# Side-chain changes in an antibody Fv modelled against ThiS

A lone arginine at the start of a short helix stood out in the site on the target, the thiamine biosynthesis protein ThiS. It was the only basic residue on a surface otherwise made of glutamates and small or hydrophobic side chains. All structures and binding effects described here were computed, and none was measured.

Target sequence: MTSSSSVHHSLSATPAPAPAASPAPGSSTHTVSVNGQPRDVAAGTTLDTLVTTLTAAPSGVAAAVNETVVPRAEWPGTLLGEGDRVEVLTAVQGG

Starting Fv: VH: QVQLQESGPGLVKPSQTLSLTCSFSGFSVDASGVLNGWIRQPSGKGLEWLAHIIQKNEKGYNPSLKSRLTISKDTSKNQVSLKITSVTAADTAVYFCARGDMAYLSYDSWGQGTLVTVSS VL: DIQMTQSTSSLSASVGDRVTITCRASQSVGGDLNWYQQKPGKAVKLLIYWASSLQSGVPSRFSGSGSGTDYTLTISSLQQEDFATYFCQQSSYTPLTFGQGTKLEIK

Modelled complex:
């Protein structure tokens, strides 16, 4: 967690108290593997959102979840869950 | 120059497993960014995509046949294989292997195809 | 499954003609559309990928256009070697699907 709290305009607790780490109280995350490295994503994160975080230009990129290739049009509908294995792969131009 | 050659049994009896092999020359099946796949064409009909495999063994299967299909890659022999279990007459077709681009899911090099007939 | 429809199954033309082959998807495929050429006894060739990108080694008389559900392959000046069957293929959704083909015949 990059330090606590977006400042919500309420009096919610900021940075101080519990083990830093987890997303703000009331949030949930999933730990996924991205290209072999662990990464936390918010609940509801789609493959499209993850790929966009990793590359500004997703053309020429392939993605797979749990050893299954996911075509680009299906990325927005592919929810990531706890323990998912994601591969984001750069492709060469055709032949 | 990349060359692809299908190898298959020609004739298979119903309920048996159809095994197909695609051999590559001039190119490694394990090259980065490459898509390897299988497409079939029944006589007088359109092309039907069956399966593909990319690096790290990520795969795609046609859902209508997924329970019967297995695609695999053998880098030591430079081959890609397809198995189809429990075949019927509906599996009679010319089977093509193809190589392409994993980002576009396009096939830029195809074998010439091998006919497989399922008949008792 | 996304159905790819090539409304013309057979088309007659002469050398030198401008030829247009169309392909319609049952829902948007977002430009994830490829075109292939198939001749008897020959390996299938990729002509166009990603709706409009010309594959390396393919003559510039071939071009692709379209978006959403409607796509076109154009041959600007037909050559003797262009008589073949042409297929579109979408790659937006699993399963990958092909059009039924358009056979281009000599008039």
């Amino acid at each position: 967690m990059t330090s606590s709290s977006s400042v919500h305009h309420s009096l919610s607790a900021t940075p101080a108290p519990a083990p830093a780490a987890s997303p703000a109280p009331g949030s949930s995350t999933h730990t996924v593997s991205v290209n072999g490295q662990p990464r936390d994503v918010a609940a509801g994160t789609t493959l499209d959102t993850l790929v966009t975080t990793l590359t500004a230009a997703p053309s020429g990129v392939a993605a797979a979840v749990n050893e299954t290739v996911v075509p680009r049009a299906e990325w927005p509908g592919t929810l990531l869950g706890e323990g998912d294995r994601v591969e984001v792969l750069t492709a060469v131009q055709g032949g | 120059q990349v060359q692809l050659q299908e190898s298959g049994p020609g004739l298979v009896k119903p309920s048996q497993t159809l095994s197909l092999t695609c051999s590559f020359s001039g190119f490694s099946v394990d090259a980065s960014g490459v898509l390897n796949g299988w497409i079939r064409q029944p006589s007088g009909k359109g092309l039907e995509w069956l399966a593909h495999i990319i690096q790290k063994n990520e795969k795609g299967y046609n859902p209508s046949l997924k329970s019967r299909l297995t695609i695999s890659k053998d880098t030591s022999k430079n081959q890609v294989s397809l198995k189809i279990t429990s075949v019927t007459a509906a599996d009679t077709a010319v089977y093509f292997c193809a190589r392409g681009d994993m980002a576009y899911l396009s096939y830029d090099s195809w074998g010439q195809g091998t006919l497989v007939t399922v008949s008792s | 499954d996304i159905q790819m429809t090539q409304s013309t199954s057979s088309l007659s033309a002469s050398v030198g003609d401008r030829v247009t082959i169309t392909c319609r998807a049952s829902q948007s495929v977002g430009g994830d559309l490829n075109w292939y050429q198939q001749k008897p006894g020959k390996a299938v060739k990729l002509l166009i990928y990603w709706a409009s990108s010309l594959q390396s080694g393919v003559p510039s008389r071939f071009s692709g256009s379209g978006s959403g559900t409607d796509y076109t392959l154009t041959i600007s000046s037909l050559q003797q070697e262009d008589f073949a069957t042409y297929f579109c293929q979408q790659s937006s959704y699993t399963p990958l699907t092909f059009g039924q083909g358009t056979k281009l015949e000599i008039k």

Numbering runs sequentially along each chain and follows no antibody scheme. Binder residues are labelled heavy or light, and each step was made on the running best and compared with it.

## Step 1: heavy Q55P

Heavy Q55, in CDR-H2, rested against target L89. Replacing it with proline was predicted to leave binding about the same, and the starting design remained the running best. The proline only grazed L89, which suggests that the glutamine's packing had contributed little.

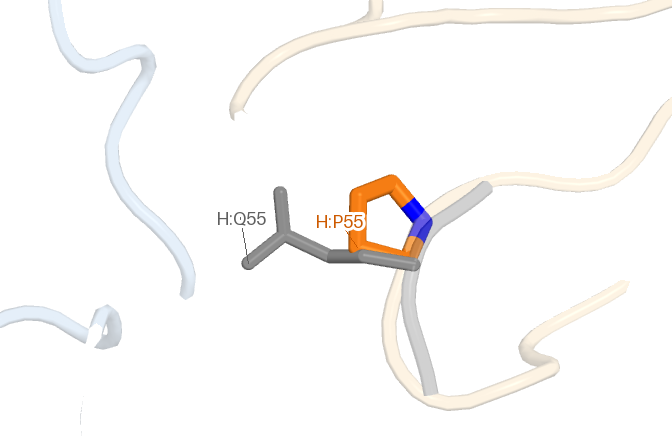
Heavy Q55P, with the old binder laid onto the new pose, the old side chain gray and the new one orange; target residues, blue in close-ups, are too distant to appear. Dashes in these pictures mark polar contacts in a single prediction; a bond that most other predictions lack is treated as absent in the text.

## Step 2: heavy N57E

Glutamate replaced heavy N57, a CDR-H2 residue in marginal contact with target E67. The change was predicted to impair binding. The variant could not be placed reliably on the target, but repulsion between the new carboxylate and E67 is a plausible cause.

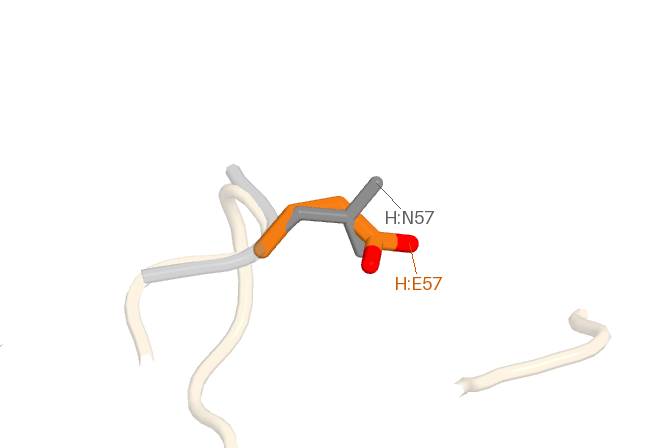
Heavy N57E, laid onto the earlier design's pose, with no target residue near enough to draw.

## Step 3: heavy M102Y

Heavy M102 in CDR-H3 lay against target A62, L89, T90 and A91. A tyrosine here was predicted to diminish binding, and the position of the Fv became uncertain. This largely nonpolar patch may accommodate a slim, flexible methionine more readily than a rigid ring with a polar tip.

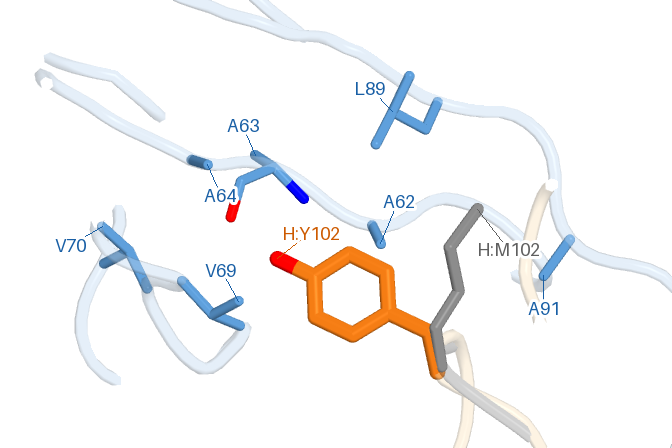
Heavy M102Y, laid onto the earlier design's pose, with target residues including A62, V69, L89 and A91.

## Step 4: heavy K59L

Heavy K59 in CDR-H2, whose backbone was hydrogen-bonded to the backbone of target E67 and V69, was changed to leucine. This was predicted to impair binding, and no dependable model of the complex emerged. Leucine can make the same backbone bonds, so those contacts do not explain the result. The lysine's charge may have suited the acidic surroundings.

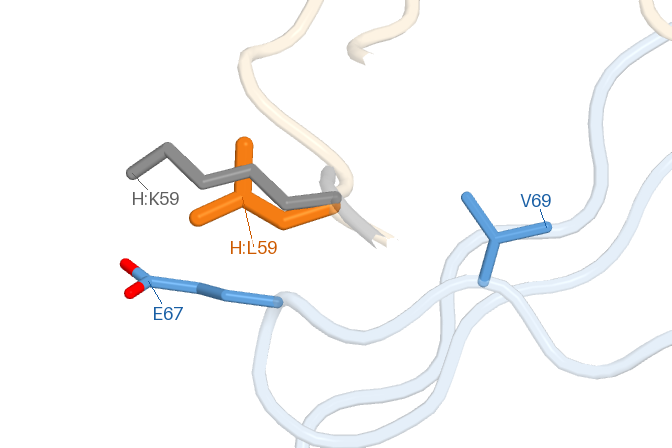
Heavy K59L, laid onto the earlier design's pose, beside target E67 and V69.

## Step 5: heavy Q55P/N57S and light G30Y/S92G

In CDR-H2, heavy Q55 lay against target L89 and heavy N57 grazed target E67. Light G30 in CDR-L1 had no consistent partner, while light S92 in CDR-L3 skimmed target P71, A73 and E74. Together, heavy Q55P/N57S and light G30Y/S92G were predicted to improve binding, and the variant became the running best.

Light G92 now formed main-chain hydrogen bonds with the backbone of target A73 and E74, and light Y30 packed against A73. Heavy P55 had no lasting contact, heavy S57 still grazed target E67, and the unchanged heavy H52 came to rest on target V69. Removing the serine side chain may have let CDR-L3 approach the helix while the tyrosine covered more of it. No single change can take the credit, although heavy Q55P alone had been neutral.

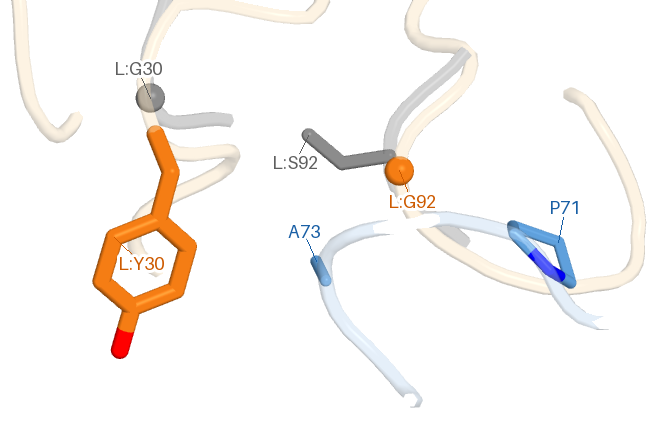
Light S92G and G30Y with target P71 and A73.

## Step 6: light G92F

Phenylalanine replaced light G92, which was bonded backbone to backbone with target A73 and E74. The change was predicted to diminish binding sharply. The complex had no well-defined arrangement, probably because a bulky ring cannot fit where the loop lies so close to the helix.

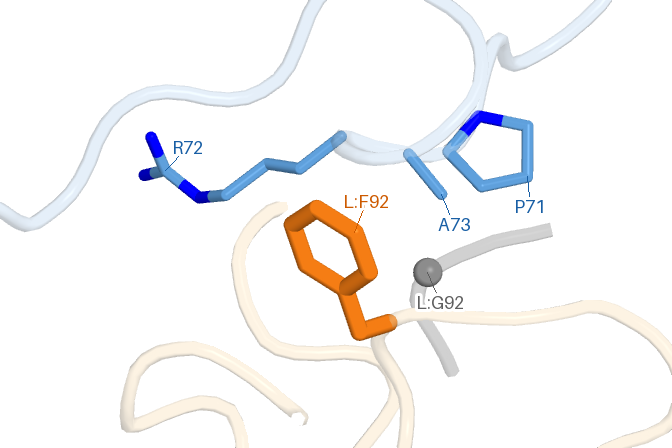
Light G92F with target P71, R72 and A73.

## Step 7: light Q55H

Light Q55 in CDR-L2 made no persistent contact with ThiS. Histidine at this position was predicted to impair binding and left the placement of the Fv in doubt. The contacts offer no explanation.

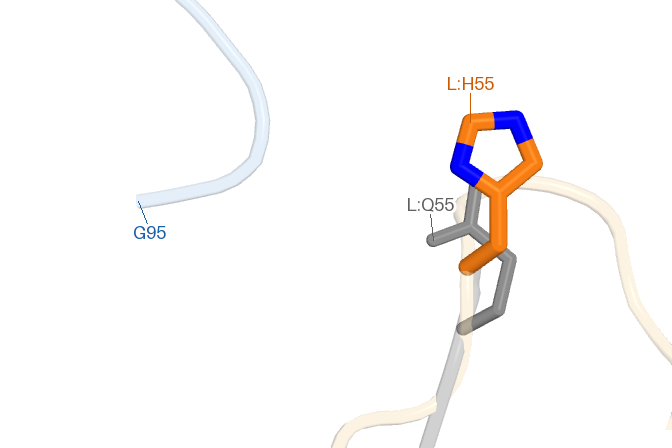
Light Q55H with target G95.

## Step 8: heavy Y104H/L105Y and light W50N/S91V

In CDR-H3, heavy Y104 packed against target S59 and hydrogen-bonded to it, while heavy L105 rested on target P71. Light W50 in CDR-L2 lay against target S59 and R72, and light S91 in CDR-L3 brushed P71. Combining heavy Y104H/L105Y with light W50N/S91V was predicted to impair binding severely.

No reliable structure was obtained. Shrinking the aromatic residues near target S59 could have removed packing, and enlarging those near P71 could have caused crowding, but these effects cannot be separated.

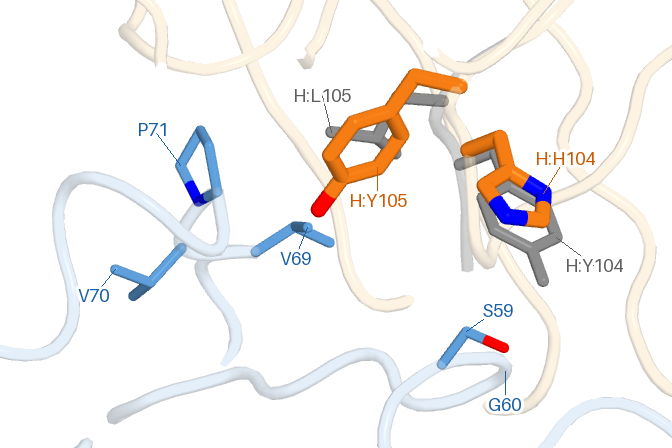
Heavy L105Y and Y104H with target S59, G60, V69, V70 and P71.

## Step 9: heavy D108S

Heavy D108, at the base of CDR-H3, made only glancing contact with G95, the target's last residue. Changing it to serine was predicted to boost binding, and the change was carried into the running best. Heavy S108 had no stable target contact, so no new interaction accounts for the gain. Removing a negative charge may have helped against an acidic target, or the loop's conformation may have benefited.

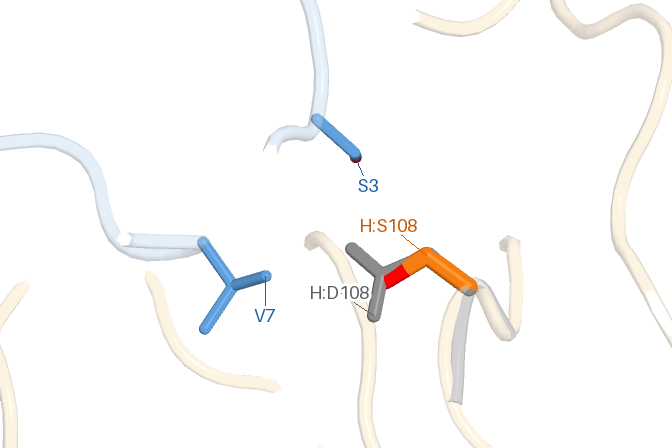
Heavy D108S, with the old binder laid onto the new pose, near target S3 and V7.

## Step 10: heavy M102L

Leucine was substituted for heavy M102, which in the running best packed against target A62 and L89. This was predicted to diminish binding greatly, and the Fv found no clear position. Taken with the tyrosine result, this suggests that hydrophobicity alone was insufficient and that the patch favored methionine's unbranched reach.

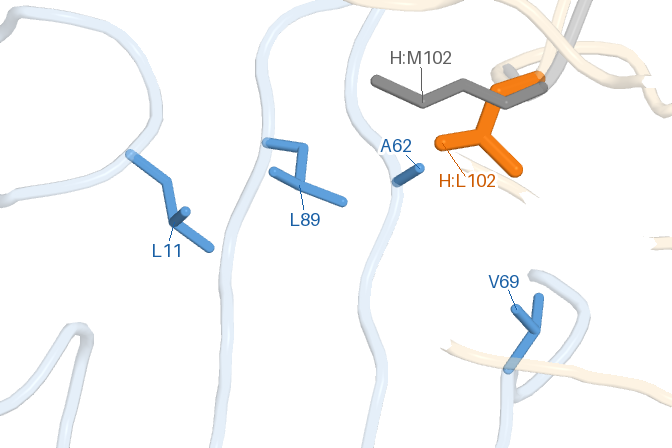
Heavy M102L with target L11, A62, V69 and L89.

## Step 11: heavy D101Y

Heavy D101 in CDR-H3 had no regular contact with the target. Its replacement by tyrosine was predicted to impair binding strongly, with no trustworthy model of the complex. Direct contacts do not explain the loss, though the aspartate may help shape the loop that presents heavy M102.

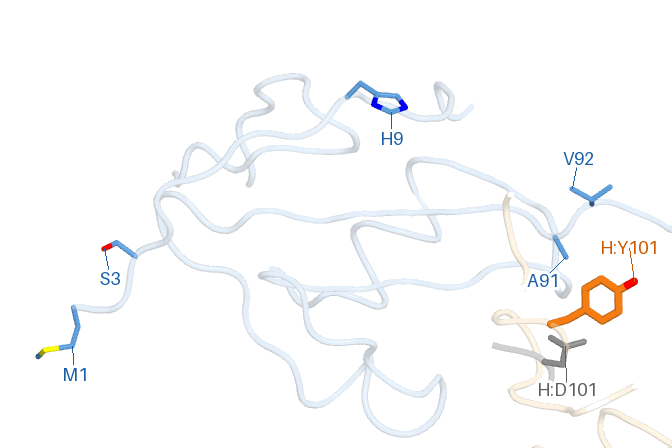
Heavy D101Y with target M1, S3, H9, A91 and V92.

## Step 12: light D32Q

Light D32 in CDR-L1 formed a salt bridge with target R72, the arginine of the helix. Glutamine in its place was predicted to diminish binding markedly, and the binding geometry was left unresolved. A neutral amide can hydrogen-bond to arginine but cannot balance its charge, so loss of the ion pair is the likely cause.

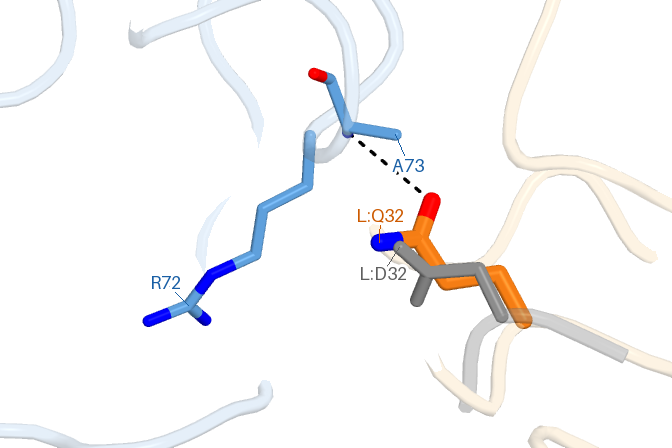
Light D32Q with target R72 and A73.

## Step 13: heavy S28H/A31L and light Y49L/S91I

Heavy S28 and A31 in CDR-H1 and light Y49 in the framework all lacked sustained target contacts, while light S91 brushed target P71. The combination of heavy S28H/A31L and light Y49L/S91I was predicted to impair binding by a wide margin. The variant could not be positioned with confidence. With so little direct contact at stake, disturbed loop support seems plausible, but this step did not show which change was responsible.

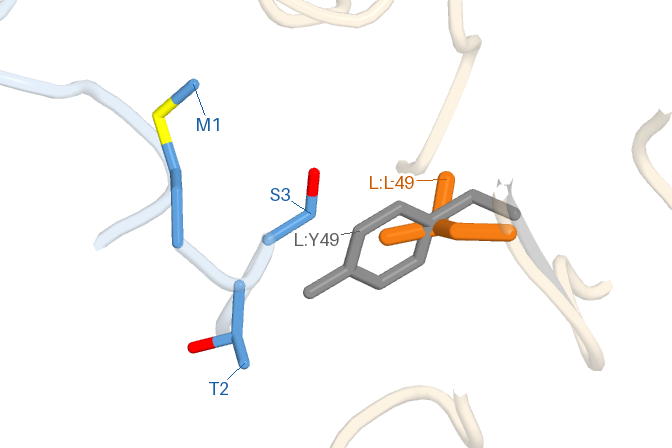
Light Y49L in the combined variant, laid onto the earlier design's pose, with target M1, T2 and S3.

## Step 14: light S91Y

Light S91, at the fringe of target P71, was changed on its own to tyrosine. The larger residue was predicted to diminish binding. It still only brushed P71, while the Fv shifted and light Y30 lost its packing against target A73. The ring apparently displaced the light chain without adding useful contact.

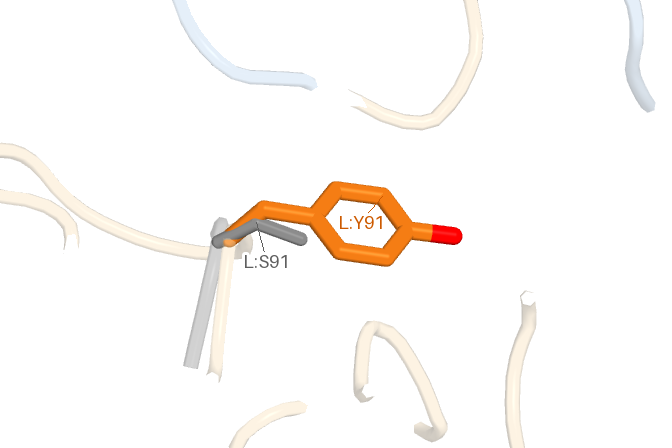
Light S91Y, with no target residue near enough to draw.

## Step 15: light Y49L

Light Y49, the framework residue just before CDR-L2, had no steady partner on ThiS. Leucine here, as the only change, was predicted to impair binding severely and gave no settled complex. This change could therefore have sufficed for the loss in step 13, although the others there were not shown to be harmless. The tyrosine may act indirectly by supporting light W50 or CDR-H3.

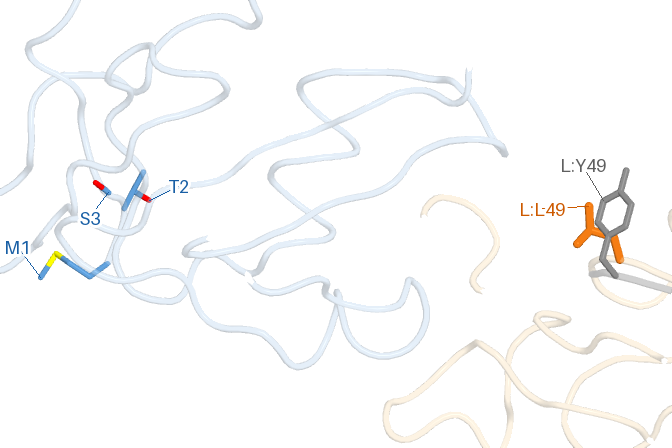
Light Y49L with target M1, T2 and S3.

## Step 16: heavy V34T

Threonine replaced heavy V34, a CDR-H1 residue without consistent target contact. The change was predicted to diminish binding. The threonine did not engage the target either, leaving the result unexplained by contacts. Because the two side chains are similar in shape, the added hydroxyl may have unsettled nonpolar packing within the heavy chain.

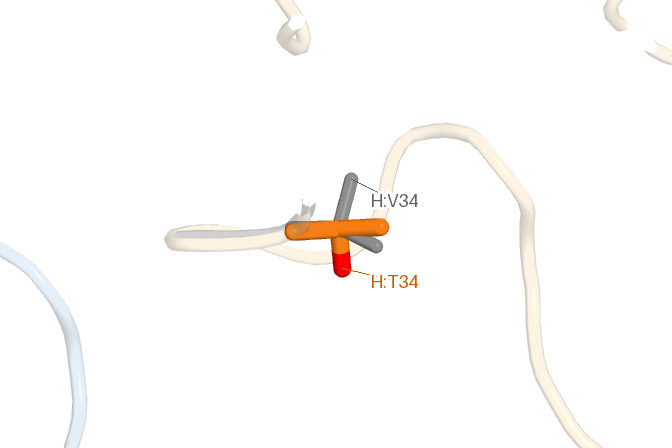
Heavy V34T, with the old binder laid onto the new pose and no target residue near enough to draw.

## Step 17: heavy E58L

Heavy E58 in CDR-H2 lay against target A64 and E67, with its carboxylate near that of target E87. Leucine at this position was predicted to boost binding substantially, and the variant became the running best.

Heavy L58 packed against target A64, E67, E87 and L89, and the Fv shifted. Heavy S32 gained a hydrogen bond to the backbone of target V92, heavy I54 packed against target L89, and heavy M102 reached target T90. The change probably both relieved charge repulsion and supplied a nonpolar surface suited to the target's strands.

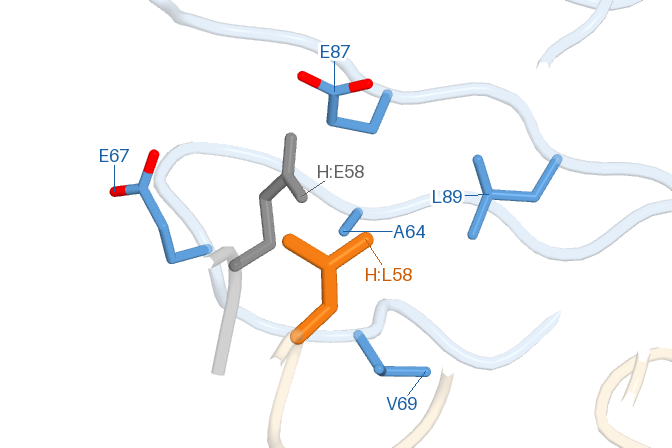
Heavy E58L with target A64, E67, V69, E87 and L89.

## Step 18: light G92L

Light G92, still hydrogen-bonded to the backbone of target A73 and E74, was changed to leucine. This was predicted to impair binding greatly, and no credible placement was found. The similar results for leucine and phenylalanine suggest that the position has little room for a side chain, or needs a backbone conformation that glycine adopts most easily.

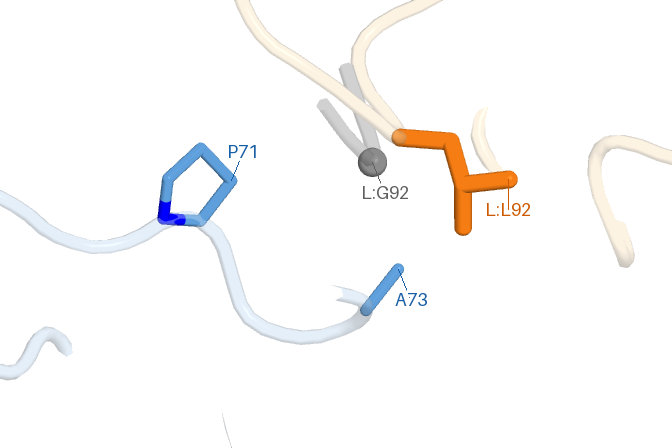
Light G92L with target P71 and A73.

## Heavy Q55P/N57S/E58L/D108S with light G30Y/S92G

The best design overall combined the changes from steps 5, 9 and 17. Together they were predicted to improve binding greatly over the starting Fv, and the interface was modelled with confidence.

Final Fv: VH: QVQLQESGPGLVKPSQTLSLTCSFSGFSVDASGVLNGWIRQPSGKGLEWLAHIIPKSLKGYNPSLKSRLTISKDTSKNQVSLKITSVTAADTAVYFCARGDMAYLSYSSWGQGTLVTVSS VL: DIQMTQSTSSLSASVGDRVTITCRASQSVYGDLNWYQQKPGKAVKLLIYWASSLQSGVPSRFSGSGSGTDYTLTISSLQQEDFATYFCQQSGYTPLTFGQGTKLEIK

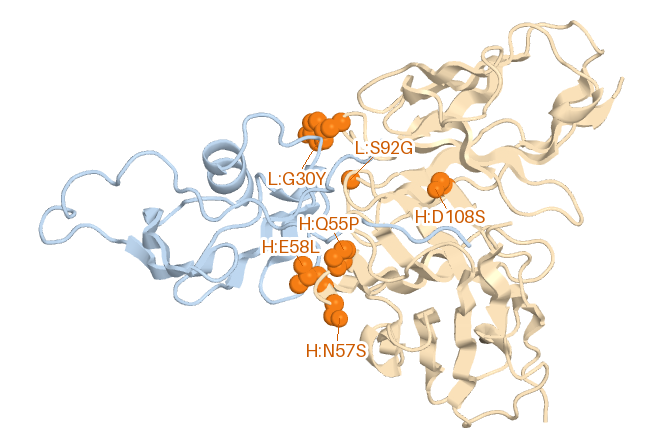
The whole final complex, with the target pale blue, the binder pale orange and the side chains that differ from the start as orange spheres.

Over the target's strands and adjoining loops, the predictions favored nonpolar side chains of the appropriate shape: heavy I54 on target V69 and L89, heavy L58 between target A64 and L89, and an unbranched methionine at heavy 102 on target A62, L89 and T90. They also favored complementary charges, with heavy K56 paired to target E87 and light D32 to target R72. Lysine was preferred to leucine at heavy 59, whose backbone bonded to target E67 and V69.

At the helix, the favored design had glycine at light 92, with backbone hydrogen bonds to target A73 and E74. Light Y30 and Y93 provided aromatic packing there, and light T94 and heavy A103 added backbone hydrogen bonds. Nearby, heavy L105 covered target P71 and light W50 covered target S59.

The predictions argued against glutamate at heavy 57 or 58 near the target's acidic residues, against a ring or branch at heavy 102, against neutralizing light D32, and against bulk at light 91 or 92. They also favored serine over aspartate at heavy 108, and keeping heavy V34 and D101 and light Y49 and Q55, even though these positions had little or no direct contact with ThiS.